Nanobody design against an Oscillibacter NifU family protein

The surface that the binder covers on this NifU family protein from Oscillibacter is largely helical, with a glycine-rich loop alongside, and it mixes hydrophobic side chains with polar and acidic ones. The binder is a 124-residue nanobody (VHH), numbered sequentially along its chain rather than by an antibody scheme. Every structure and binding outcome here is computed, not measured.

Target sequence: MEKRVKDLIAEINSFTSEGGFSVKFIALTAENVVKLRLEGPEVAAAQATMKSVIEQMAKTYMPEISGLEFV

Starting nanobody: QVQLVESGGGLVQTGDSLRLSCAASGRTSSIVLQGWFRQAPGKERELVAAINWRNGRMYYADFAKGRFTISRDNAKNMLYLRMSSLKPEDTAVYYCAALVRLRLRGFPYLDFYWGQGTQVTVSS

At the start, binder V32, L33, L99 and L110 gather around target F15. CDR2 makes polar contacts with target E11, CDR3 lies along the loop from target E18 to F21, and framework residues reach target T49 and Q56. Each design is built on the current lead, initially this nanobody, and compared with it.

The first design examines N52Y/R57Y, and predicted binding is diminished. N52 hydrogen-bonds to target E11 and S14, while R57 pairs with target E11 and hydrogen-bonds to target Y61. The variant has no reliable placement. The added rings may crowd this area, though neither swap can be singled out.

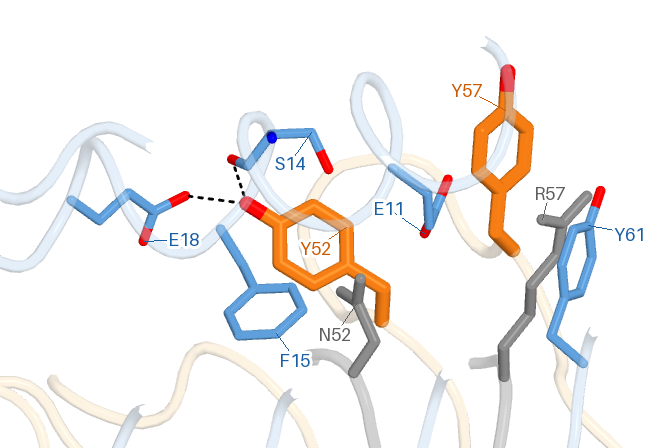
N52Y/R57Y near target E11, S14 and Y61, with old side chains in gray, new ones in orange and target residues in blue. The close-ups each come from a single predicted structure, whose polar contacts are dashed; the text counts only contacts that most of the models share.

In the modelled complex, P108K is an affinity-reducing change. P108 rests against target G19, and with lysine the binding mode becomes uncertain. Proline's rigidity may help shape CDR3 against the target loop.

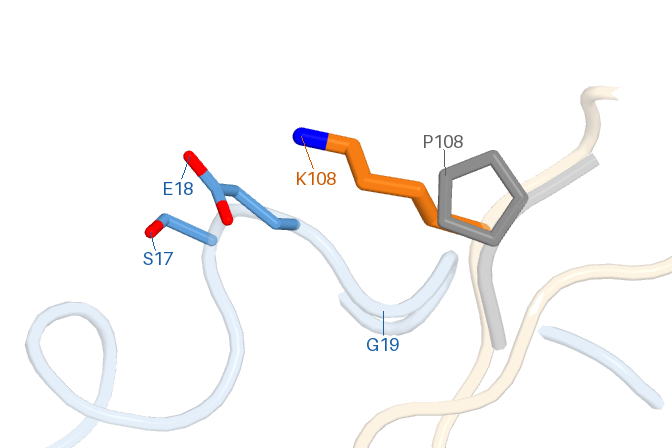
P108K laid onto the earlier pose, beside target S17, E18 and G19.

Versus the current lead, V32K/Q34M is predicted to be the stronger binder. V32 touches target F15, whereas K32 lies against target E18 and forms a salt bridge to it, as binder R54 loses its own. Position 34 has no steady target contact before or after. The new charge pair is a plausible cause, but the swaps arrive together, and both are carried forward.

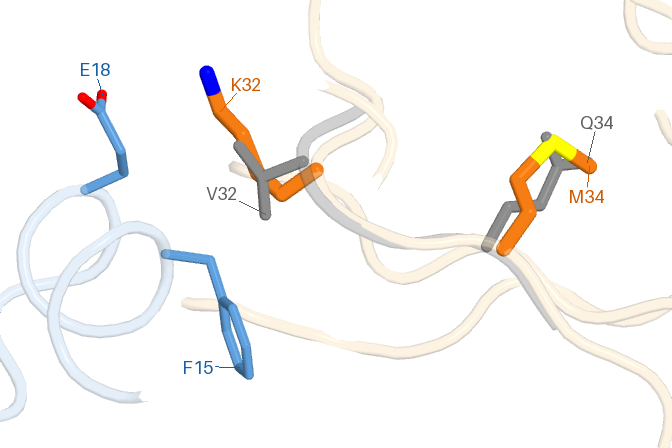
V32K/Q34M with target F15 and E18.

The K32R/Y59P variant is one to drop, as it is expected to bind worse. R32 keeps the salt bridge to target E18, which points suspicion at the proline. Y59 hydrogen-bonds to target E11 and lies across target Q56, M57 and T60, while P59 touches only target E11 and Y61. The nanobody shifts, and its N52 and N55 lose their hydrogen bonds to target E11.

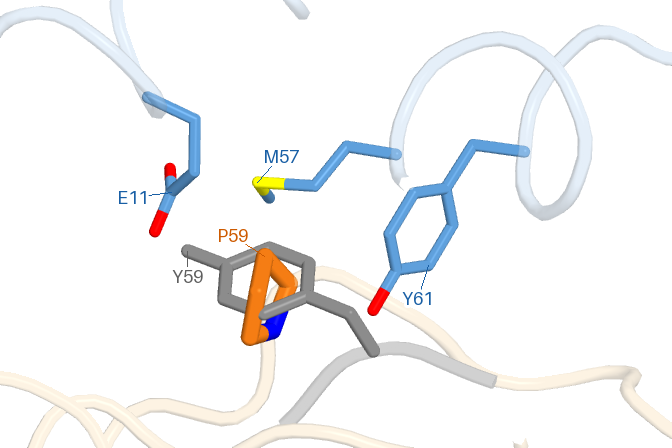
Y59P with target E11, M57 and Y61, the old binder laid onto the new pose.

The computed effect of R57Y/L110N on binding is about neutral, so the current lead stays. Y57 gives up the hydrogen bond to target Y61 and only grazes the surface. L110 sits against target T16, G19 and F21, whereas N110 hydrogen-bonds to the backbone of target T16. That bond may offset the lost packing.

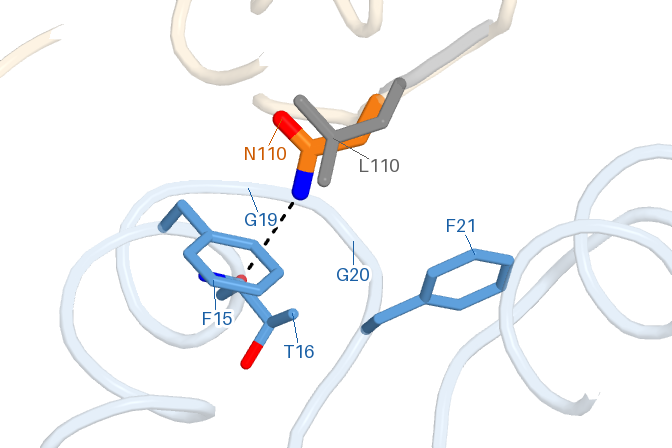
L110N among target F15, T16, G19 and F21.

Adding K32T/Y59N is predicted to make binding much weaker. The swaps remove the lysine paired with target E18 and the ring spanning target E11, Q56, M57 and T60, and no dependable complex emerges. The shorter side chains probably cannot replace that charge and surface.

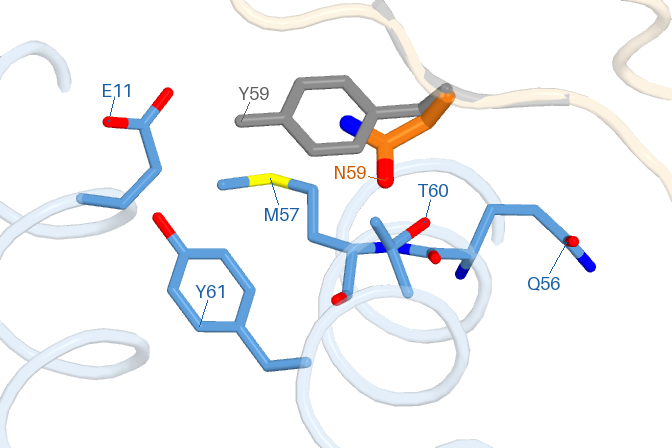
Y59N laid onto the earlier pose, with target E11, Q56, M57 and T60.

Next comes R54F/Y59P, and modelled binding is greatly diminished. R54 only brushes target S14 in the current lead, so losing the broad contacts of Y59 seems the likelier cause. The variant's placement is too uncertain to confirm this.

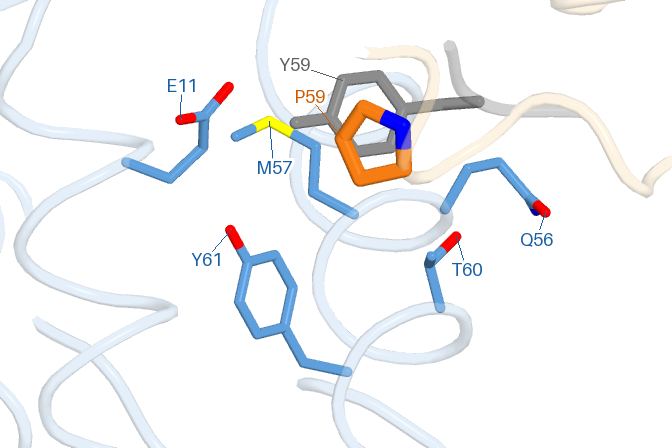
Y59P laid onto the earlier pose, with target E11, M57, T60 and Y61.

P108V/F112L is computed to be a strongly affinity-reducing change. P108 meets target G19 and F112 meets target T49, so CDR3 is altered at separate points of contact, and the variant finds no settled position. Both replacements are hydrophobic, which suggests that shape matters at one or both sites.

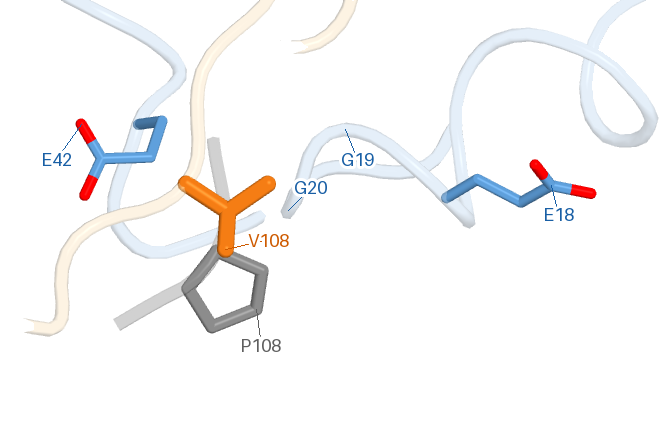
P108V near target E18, G19, G20 and E42.

Against the current lead, L33R/Y59V is predicted to be by far the weaker binder. L33 presses on target F15, where arginine would put a charge against a nonpolar ring. Valine lacks both the reach of Y59 and its hydroxyl for target E11. Either could explain why no reliable complex is found.

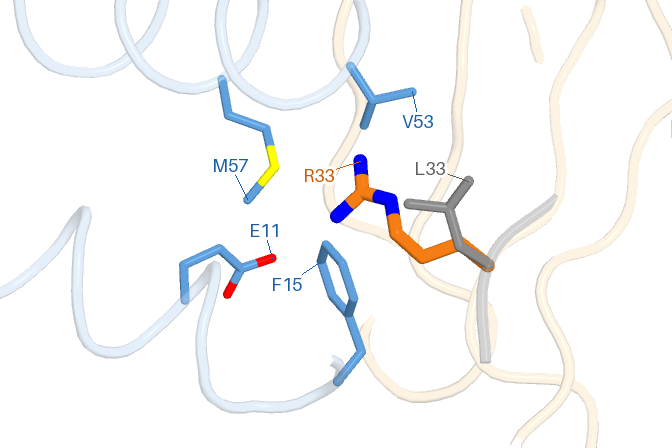
L33R laid onto the earlier pose, facing target F15, V53 and M57.

The Y59F/Y109D variant is dropped, with worse predicted binding. F59 still lies along the target helix, touching V53, Q56, M57, T60 and Y61 there, but cannot hydrogen-bond to target E11. Y109 only skims target G19, while D109 touches target P41. The cost may come from the missing hydroxyl at 59 or from the new negative charge near an acidic surface.

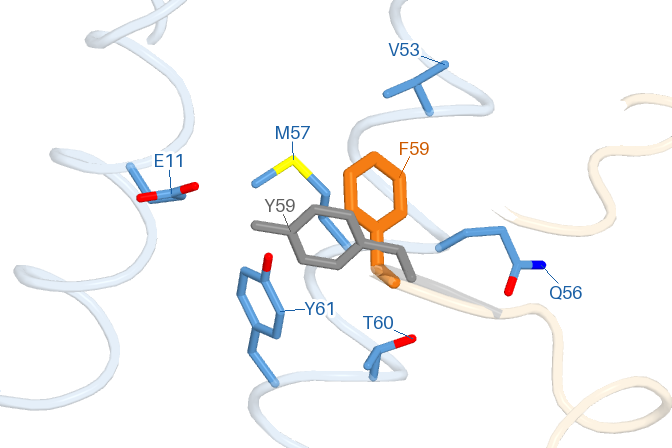
Y59F with target E11, V53, Q56, M57, T60 and Y61.

The modelled effect of M58A on binding is positive, and the swap joins the current lead. Neither side chain contacts the target steadily. Elsewhere, binder L110 gains contact with target M50 and binder W114 with target T49, while binder D62 loses a salt bridge to target K59. The contacts do not clearly explain the gain, which is presumably indirect.

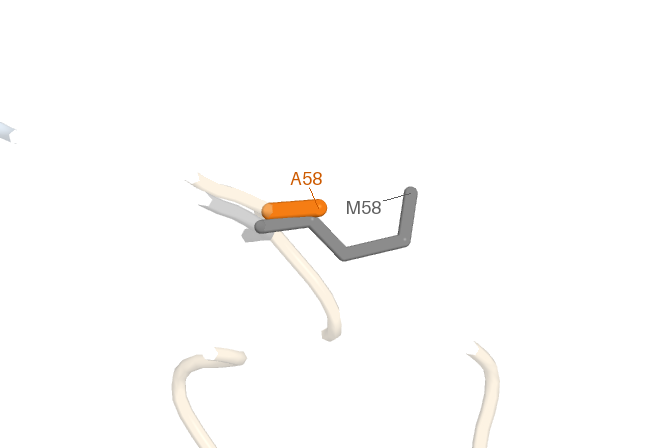
M58A, with no target residue close enough to be drawn.

Adding L33T/Y109L is expected to make binding much weaker. L33 touches target F15 and V53 in the current lead, while Y109 hardly meets target G19. The variant cannot be placed with confidence, perhaps because the smaller, more polar threonine covers that hydrophobic patch poorly.

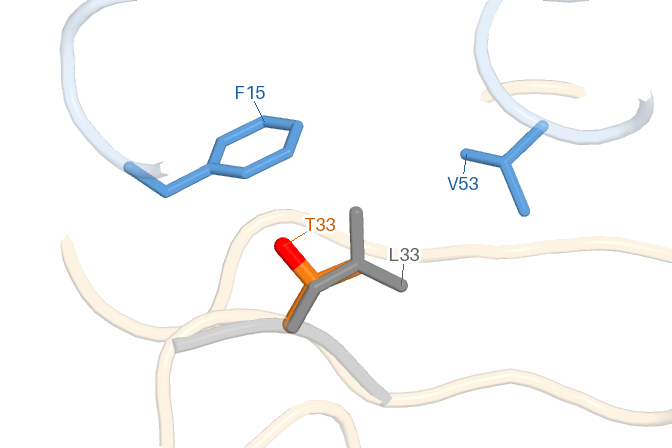
L33T laid onto the earlier pose, beside target F15 and V53.

With S30D/F107R, predicted binding is essentially unaffected, and neither swap is kept. Position 30 makes no steady contact either way. R107 forms a salt bridge to target E42, where F107 has no lasting partner. A new charge pair need not help, possibly because it competes with water.

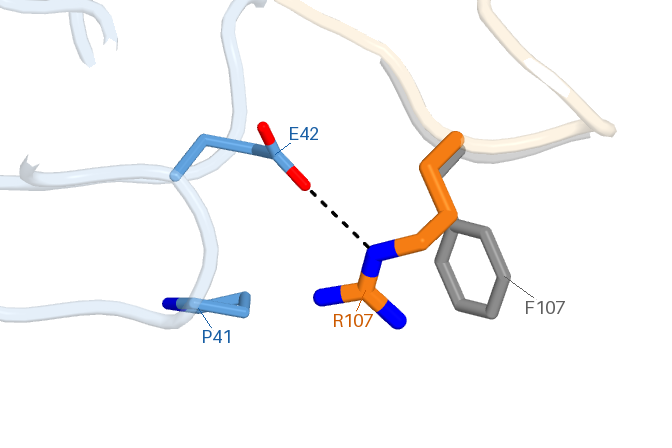
F107R beside target P41 and E42.

In the modelled complex, N52V/R54M is an affinity-enhancing change and becomes the current lead. Position 52 trades a hydrogen bond to target E11 for packing against target F15, and position 54 loses its faint contact with target S14. Binder R57 regains its salt bridge to target E11, Y59 adds a hydrogen bond to target Y61, and Y109 reaches target P41, though K32 packs less against target E18. Nonpolar cover for target F15 may contribute, but neither swap is tested alone.

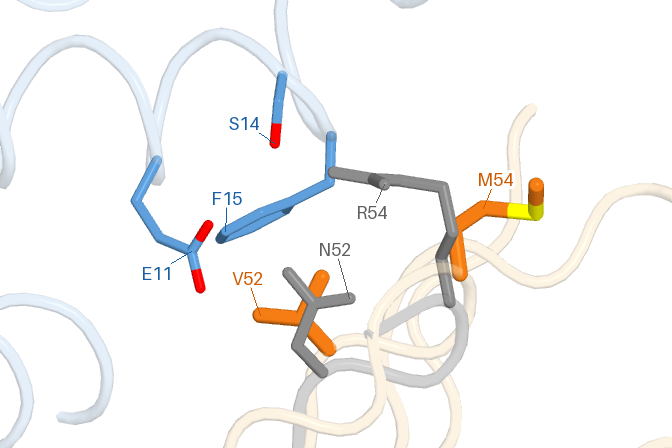
N52V/R54M with target E11, S14 and F15.

Versus the current lead, L33Q/L110I is computed to be a much weaker binder. L33 lies on target F15 and L110 on target T16, G19 and F21, and the variant has no trustworthy placement. Since asparagine is tolerated at 110 in an earlier design, the polar glutamine at 33 is the likelier cause, although isoleucine's branching could also matter.

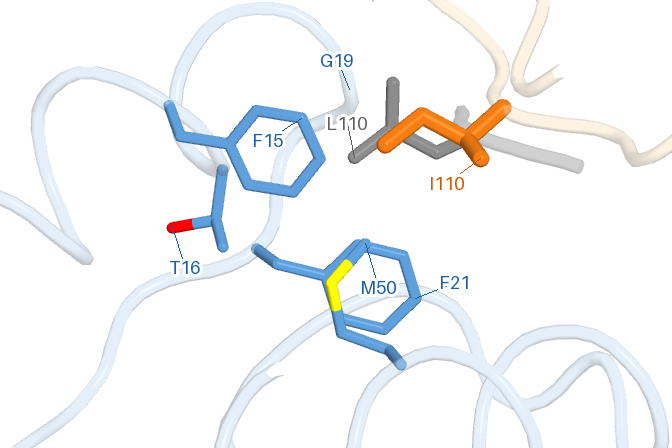
L110I among target F15, T16, G19, F21 and M50.

The L33N/L110D variant is set aside, with far worse predicted binding. The same leucines give way to an amide and an acid, and no clear binding mode remains. Asparagine probably suits target F15 poorly, and aspartate may be costly to bury against the target loop.

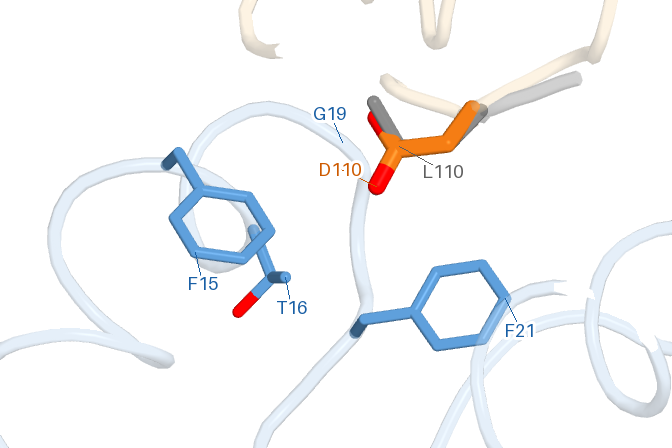
L110D laid onto the earlier pose, with target F15, T16, G19 and F21.

Adding V52I/R103F is predicted to make binding tighter, and both swaps are kept. I52 holds the contact with target F15 and also reaches target E11, while position 103 has no steady contact before or after. Binder K32 regains packing against target E18 as binder R101 loses it. Better filling by isoleucine is plausible, but an indirect effect of F103 cannot be excluded.

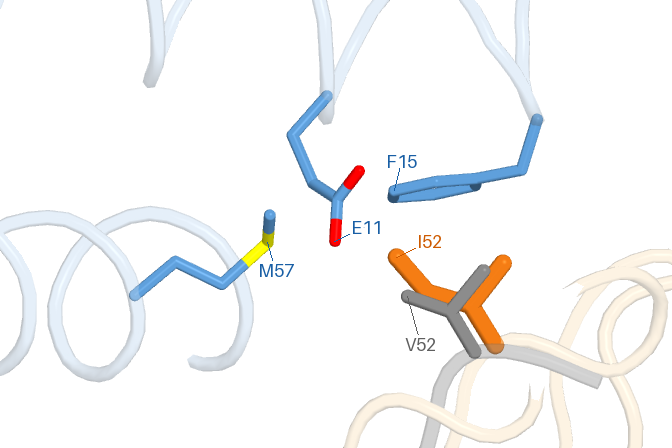
V52I with target E11, F15 and M57.

This last design is the best overall, carrying V32K/Q34M/N52I/R54M/M58A/R103F. It is predicted to bind far better than the start, and its interface is modelled with confidence.

Final nanobody: QVQLVESGGGLVQTGDSLRLSCAASGRTSSIKLMGWFRQAPGKERELVAAIIWMNGRAYYADFAKGRFTISRDNAKNMLYLRMSSLKPEDTAVYYCAALVRLFLRGFPYLDFYWGQGTQVTVSS

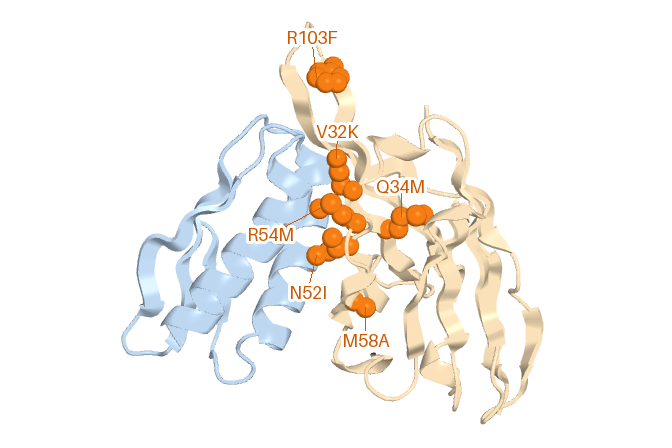
The whole final complex, with the target in pale blue, the binder in pale orange and side chains that differ from the start as orange spheres.

The predictions favor a binder that covers target F15 with aliphatic side chains, namely L33, I52 and L99, and meets the nearby glutamates with positive or polar partners. Binder K32 and R101 pair with target E18, while N55, R57 and Y59 engage target E11. Tyrosine is preferred at 59, where it both hydrogen-bonds and lies against target M57, T60 and Y61. Binder P108 and L110 fit the glycine-rich loop, and the aromatic F37, F112 and W114 surround target T49. Alanine is favored over methionine at 58 despite making no steady contact.

They disfavor polar or charged residues at binder position 33 and replacement of Y59 or P108, although only P108K is tested alone among these. Tyrosine at 52, isoleucine or aspartate at 110 and leucine at 112 also warrant caution, since each appears only in a pair of swaps predicted to weaken binding.